User: The target is a DUF721 domain-containing protein from a Gammaproteobacteria bacterium.

Target sequence: MVMKKISSFIPKHVVNKKDIISNIQIILKHISAHEIKDGFQVISLKDGVLLIACKNPETATILRFEKRKYINEINLKSKECIDDIKIVVS

Starting binder: SEKAEKLMKLVLVVLKYLAKKLGLKSVSEKVIEKAKKWVAELAKKIEKKEEEEEEEEEDDEEYALKVLDEDLDKLKKFKEELEEEAKEEKESS

Structure prediction before any mutation:
Amino acid sequence: MVMKKISSFIPKHVVNKKDIISNIQIILKHISAHEIKDGFQVISLKDGVLLIACKNPETATILRFEKRKYINEINLKSKECIDDIKIVVS
Amino acid sequence: SEKAEKLMKLVLVVLKYLAKKLGLKSVSEKVIEKAKKWVAELAKKIEKKEEEEEEEEEDDEEYALKVLDEDLDKLKKFKEELEEEAKEEKESS
Repeated sequence: MVMKKISSFIPKHVVNKKDIISNIQIILKHISAHEIKDGFQVISLKDGVLLIACKNPETATILRFEKRKYINEINLKSKECIDDIKIVVS
Repeated sequence: SEKAEKLMKLVLVVLKYLAKKLGLKSVSEKVIEKAKKWVAELAKKIEKKEEEEEEEEEDDEEYALKVLDEDLDKLKKFKEELEEEAKEEKESS
């Protein structure tokens, strides 16, 4: 018996990892504070963990504090189910 | 210490961010003083831990981020204080 999330099959372009990353980046830029929206880049999604690179420690600190809010918004607005966000400063 | 300065910068960034979201013009001096005390205590704990272990080669800013990530619950307590201050400002409008 197949128990599938119907919404997970609708966007065929979501299978392409570049498109998935770009969509998540757009979502995060839309919901993030003005002070940090230009300070981060979504790098990858692997095993439910979203990797974000930040330009500076200030942006990283705000993202870490708001991590759960962003996870919830991404899972609500995208077809992905992410469990955690890992943040690095580069 | 240099690590304490970087920690305080990051804590202030979060506090100023929260104050802005709550409609406050600034972070009160009371909250800043409490944050300074907490950062100083945290920096002392870090120095003690380094004496017991080999020094890490991580950048001070990256290390400060790790320390803050471990103690996010304390930043949430500061958020609660800022929320109370925002209630007082709404009353005075």

Model: All structures and changes in binding discussed here are computed predictions, unconfirmed by measurement.

User: What do L65N and L72F do in the binder's third helix?

Model: Neither leucine has a contact to go by, since the starting binder cannot be placed reliably on the target. Predicted affinity stays about the same. The placement remains uncertain, and the start remains the working design.

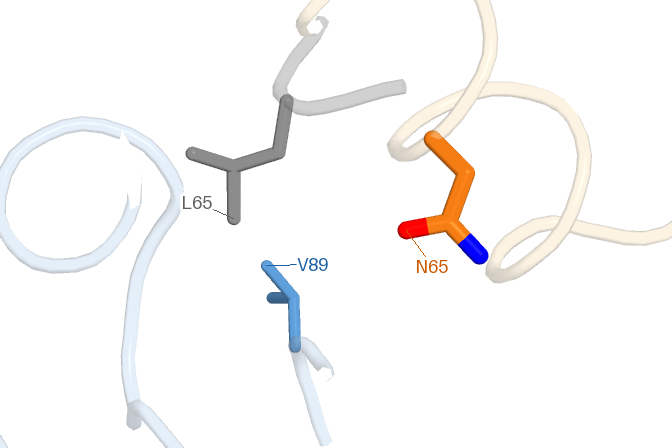
L65N near target V89, with the old binder laid onto the new pose; the old side chain is gray, the new one orange and the target's residues blue. Here and below, any dashes link polar atoms that lie close in one sampled model; only those that persist from model to model count as bonds in the text.

User: And L72F with L10V, in the first helix?

Model: Again, neither leucine has known contacts. Predicted affinity rises sharply, making this the working design. A clear pose emerges, with V10 against target P57 and E58, and F72 against target R64 and F65. The compact valine and broad ring may help seat the two helices together. L72F was not enough alongside L65N, but neither mutation is tested alone.

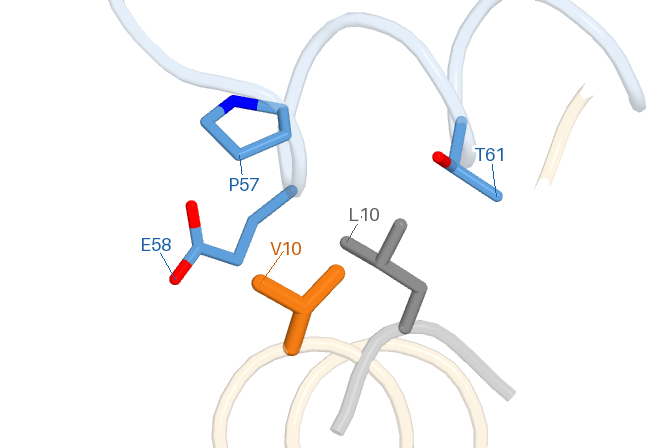
L10V with target P57, E58 and T61.

User: What about E61D with F72M? Binder E61 rests on target P57, and F72 on target R64 and F65.

Model: This design is expected to be a much weaker binder. Both replacements keep those partners, while binder Y17 leaves target E35 and binder K21 nears the similarly positive target K69. Flexible methionine may fit less snugly than a flat ring, though the shorter acid could also contribute.

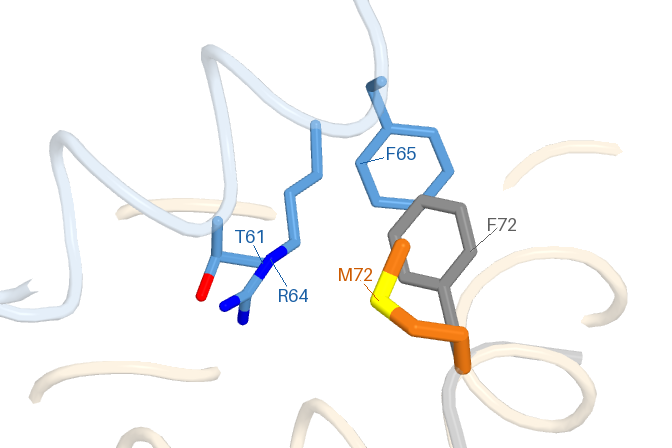
F72M with target T61, R64 and F65.

User: Binder K76 only grazes target F65. What happens with K76R?

Model: Predicted affinity is essentially unchanged, so K76 stays. Arginine makes the same glancing contact, suggesting that this position is peripheral. Binder Y17 loses target E35 here too, so that loss alone probably doesn't explain the previous result.

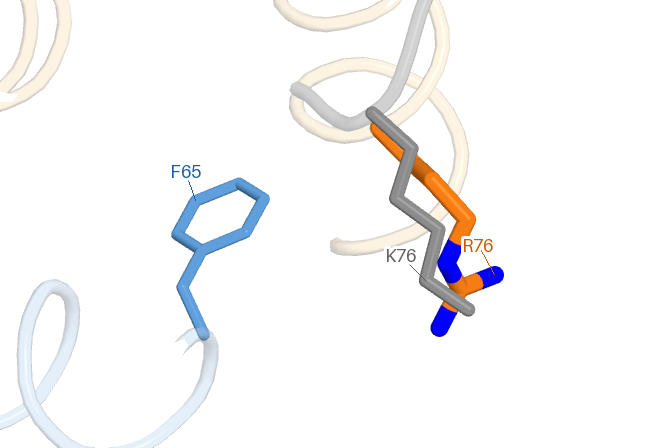
K76R with target F65.

User: How do L68H and F72N fare? L68 just brushes target T61, while F72 lies against target R64 and F65.

Model: Predicted affinity falls steeply, and the binder no longer has a dependable pose. Two hydrophobic residues on the third helix become polar, which probably removes packing, although their effects cannot be separated.

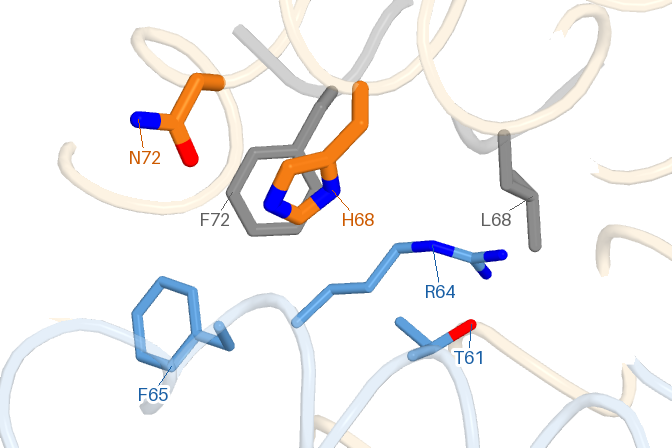
F72N and L68H with target T61, R64 and F65.

User: What about V13T with L68I? V13 sits against target E58, and L68 lightly touches target T61.

Model: Little changes in predicted affinity, and the working design stands. T13 and I68 keep the same contacts. Each is about the size of the residue it replaces, which may be why the pair is tolerated.

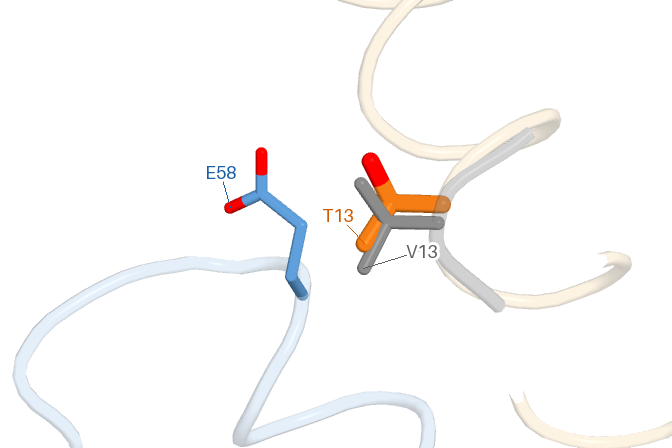
V13T with target E58.

User: Next are L18I and D69T. Binder L18 contacts target F65, and binder D69 lies against target R64, forming a salt bridge.

Model: The design is expected to bind about as well, and neither mutation is kept. I18 still meets target F65, while T69 packs against target R64 and hydrogen-bonds to it. That bond may compensate for the missing charge pair.

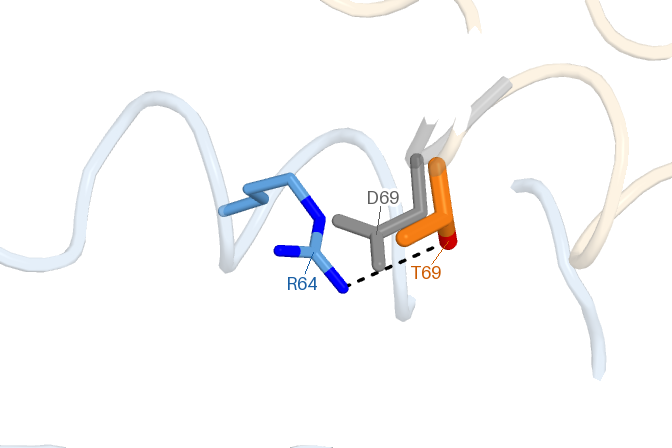
D69T with target R64.

User: Binder K6 touches target P57 and forms a salt bridge with target E58. What does K6G do?

Model: Predicted affinity holds roughly level, and K6 stays. Glycine makes no lasting contact with the target, so the lysine's interactions apparently contribute little. Exposed salt bridges often gain little over contact with water.

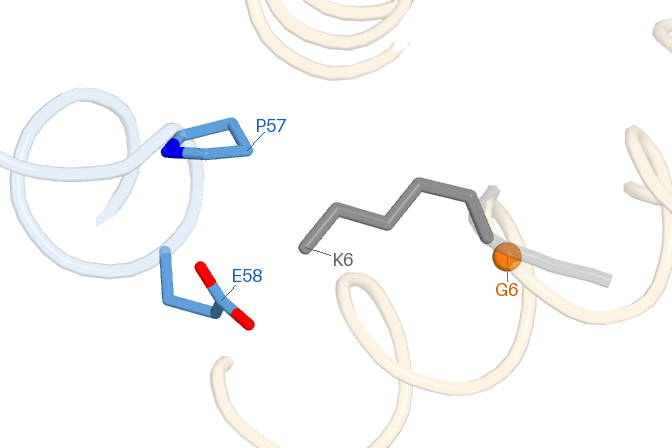
K6G with target P57 and E58.

User: And K6R, replacing that same lysine beside target P57 and E58?

Model: This mutation is expected to enhance affinity, and it joins the working design. R6 keeps the bridge to target E58 but not the contact with P57, and binder E61 now sits near E58, a like charge. The contacts don't readily explain the gain, though arginine's guanidinium may engage the carboxylate better than lysine's amine does.

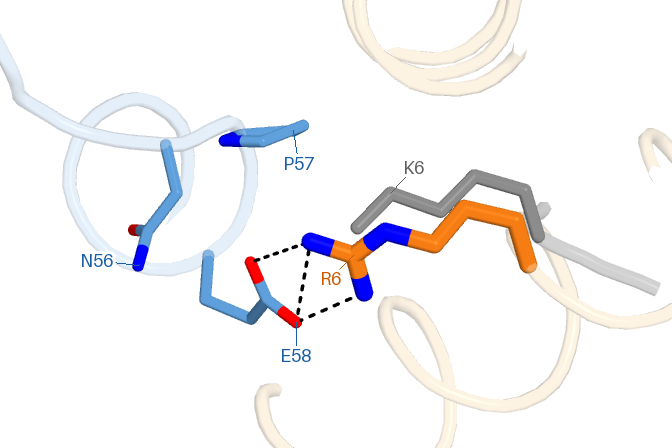
K6R with target N56, P57 and E58.

User: What if V13, which leans on target E58, is shortened by V13A?

Model: There is no appreciable shift in predicted affinity, so valine remains. Alanine still reaches target E58. Together with the earlier threonine, this suggests that various small side chains fit here.

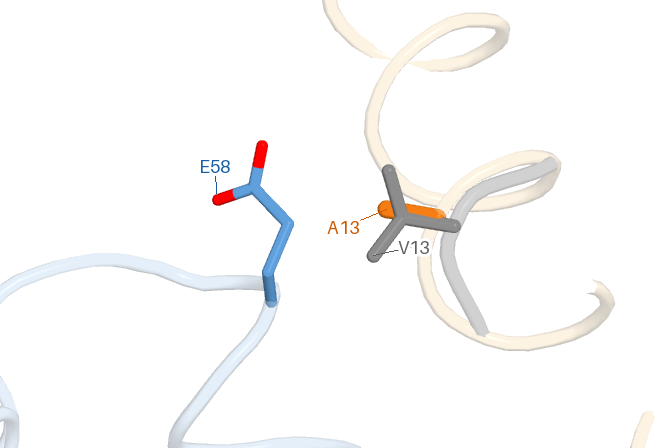
V13A with target E58.

User: What does F72S do on its own, replacing the ring against target R64 and F65?

Model: Predicted affinity is far lower. Serine has no consistent target contact, and the binder shifts. Binder V13 and Y17 find new partners, but R6 loses its salt bridge and V10 leaves target P57 and E58. This single mutation suggests that the ring anchors the pose, reaching a surface that a small polar side chain cannot.

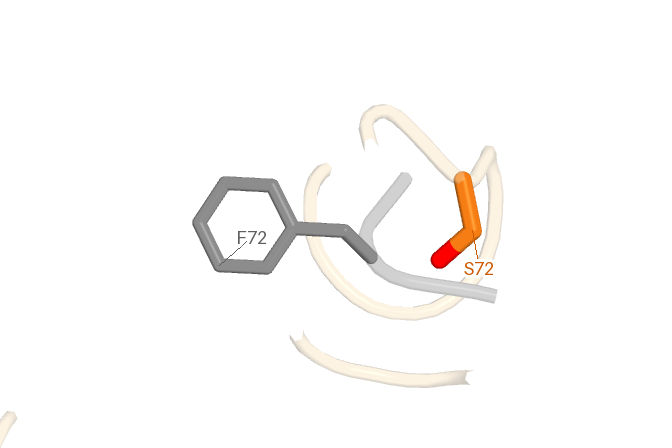
F72S with the old binder laid onto the new pose; no target residue is close enough to be drawn.

User: And L68A, where the leucine skims target T61?

Model: A much weaker binder is expected. A68 only grazes target R64, while binder R6 loses its bridge to target E58 and binder A64 comes off target P57. The leucine's slight direct contact hardly explains so large a drop. Its bulk may instead support the binder's helices in the arrangement the interface needs.

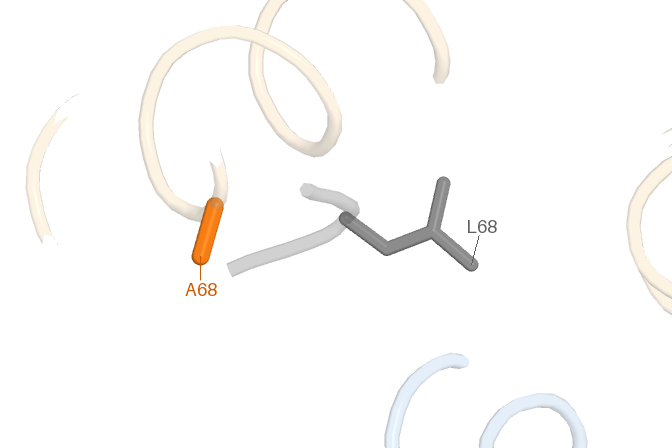
L68A with the old binder laid onto the new pose; no target residue is close enough to be drawn.

User: Binder K20 forms a salt bridge with target E35. How does K20R compare?

Model: Predicted affinity is higher, and R20 is carried into the working design. It keeps the bridge and also lies against target H34. Nearby, binder Y17 gains packing on target E66, while binder K21 loses its bridge to that residue. Arginine's broad, flat end probably lets it serve two neighbors in this target loop.

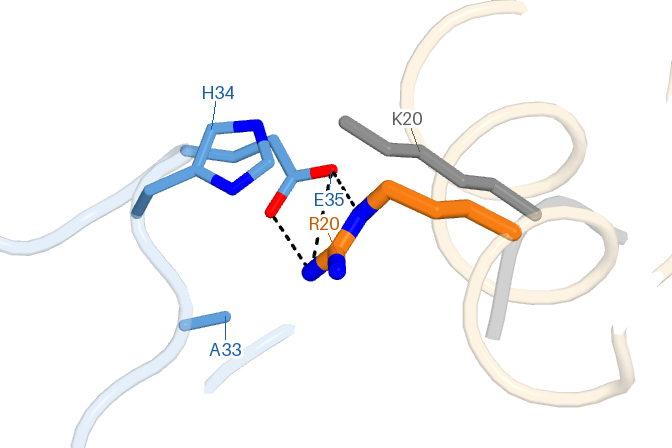
K20R with target A33, H34 and E35.

User: What about Y17E with L65V? Y17 contacts target A33, E35, I62 and E66, hydrogen-bonding to E66. Binder L65 touches target P57 and V89.

Model: The pair is expected to reduce affinity greatly, and no reliable pose remains. Glutamate would remove a well-connected ring and put negative charge between two acidic target residues. That is a plausible cause, but L65V may share responsibility.

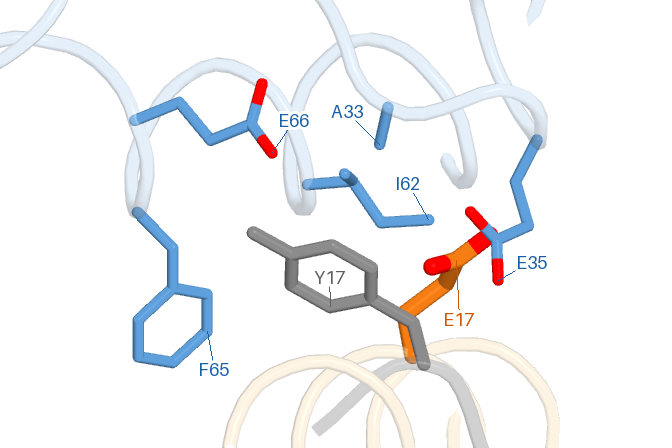
Y17E laid onto the earlier design's pose, with target A33, E35, I62, F65 and E66.

User: Binder K21 is close to the positive target K69, and binder L75 rests on target F65. What follows from K21E with L75R?

Model: Predicted affinity falls a long way, and the binder's position becomes uncertain. E21 might relieve repulsion from target K69, but could introduce it with target E66. R75 would put a charge at a hydrophobic contact, near the positive target R64. Either mutation could be responsible.

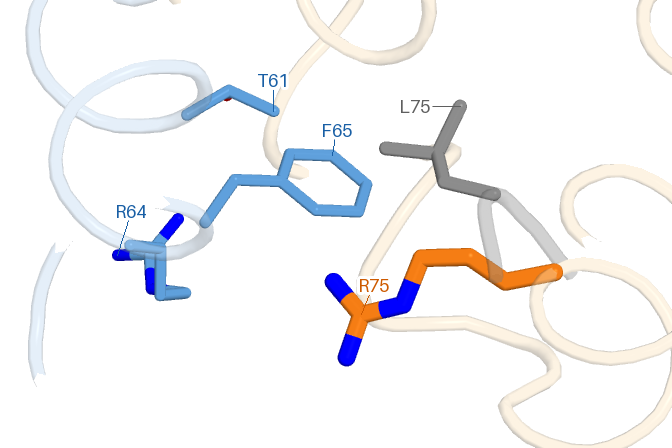
L75R laid onto the earlier design's pose, with target T61, R64 and F65.

User: What does L68Y make of the leucine's light contact with target T61?

Model: Predicted affinity is lower, so leucine stays. Y68 only brushes target P57 and R64. Binder F72 gains target T61, but R6 loses its salt bridge and binder E61 leaves target P57. With isoleucine tolerated and alanine and tyrosine disfavored, this position seems to need a medium-sized aliphatic side chain.

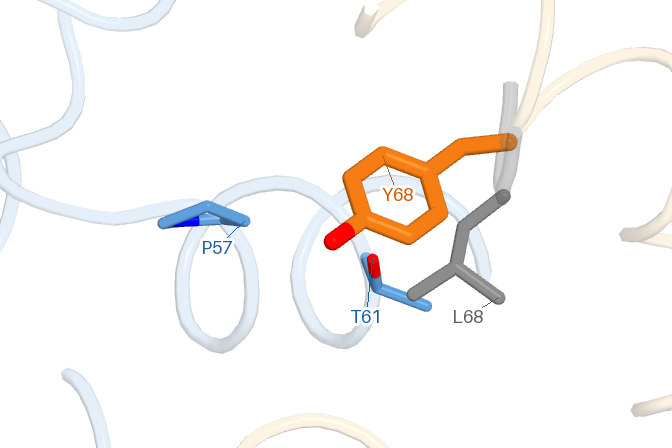
L68Y with target P57 and T61.

User: And E62Q with L65D? Binder E62 has no persistent target contact, and binder L65 lies against target P57 and V89.

Model: This is expected to be a stronger binder, and both mutations enter the working design. Q62 hydrogen-bonds to the backbone of target V89. D65 gives up target P57 but keeps V89 and forms a salt bridge with target R64. Glutamine can donate a hydrogen bond where glutamate cannot, and aspartate complements the arginine, so either or both may help.

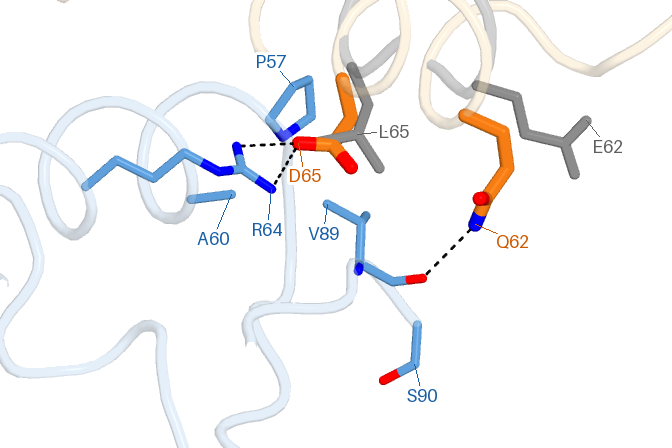
L65D and E62Q with target P57, A60, R64, V89 and S90.

User: Which design is best overall?

Model: That last one, combining K6R, L10V, K20R, E62Q, L65D and L72F. It has a confidently modelled interface and far higher predicted affinity than the start.

Final binder: SEKAERLMKVVLVVLKYLARKLGLKSVSEKVIEKAKKWVAELAKKIEKKEEEEEEEEEDDEQYADKVLDEDFDKLKKFKEELEEEAKEEKESS

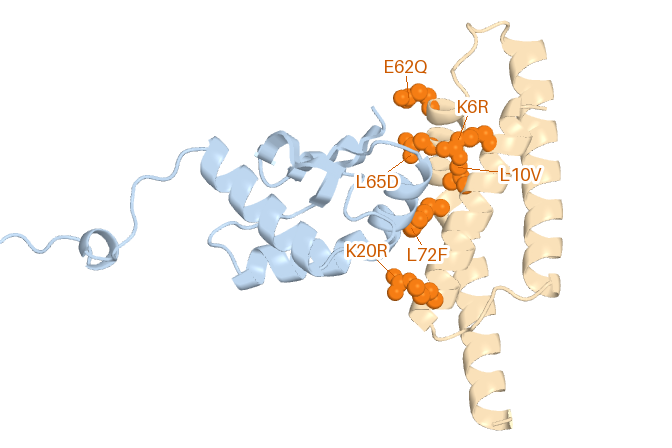
The final complex, with the target pale blue, the binder pale orange and side chains that differ from the start as orange spheres.

User: What does this target want from a binder?

Model: The predictions favor hydrophobic cover for the target helix running through P57, T61 and F65. Binder F72 supplies an aromatic anchor at target R64 and F65, with V14, L18 and L75 also gathered on F65, and V10 against target P57 and E58. Binder Y17 reaches from that helix to the target loop at A33 and E35, and position 68 does best with leucine or a similar side chain.

Around this core, the predictions favor arginines at binder positions 6 and 20, facing target E58 and E35. They also favor binder Q62 and D65 as a pair, offering a hydrogen bond to the target V89 backbone and an acid for target R64. Binder positions 13, 69 and 76 appear more forgiving.

They argue against giving up the ring at binder position 72, or making position 68 much smaller or larger. Charges at binder positions 17 and 75 also look risky, though that evidence comes only from paired mutations.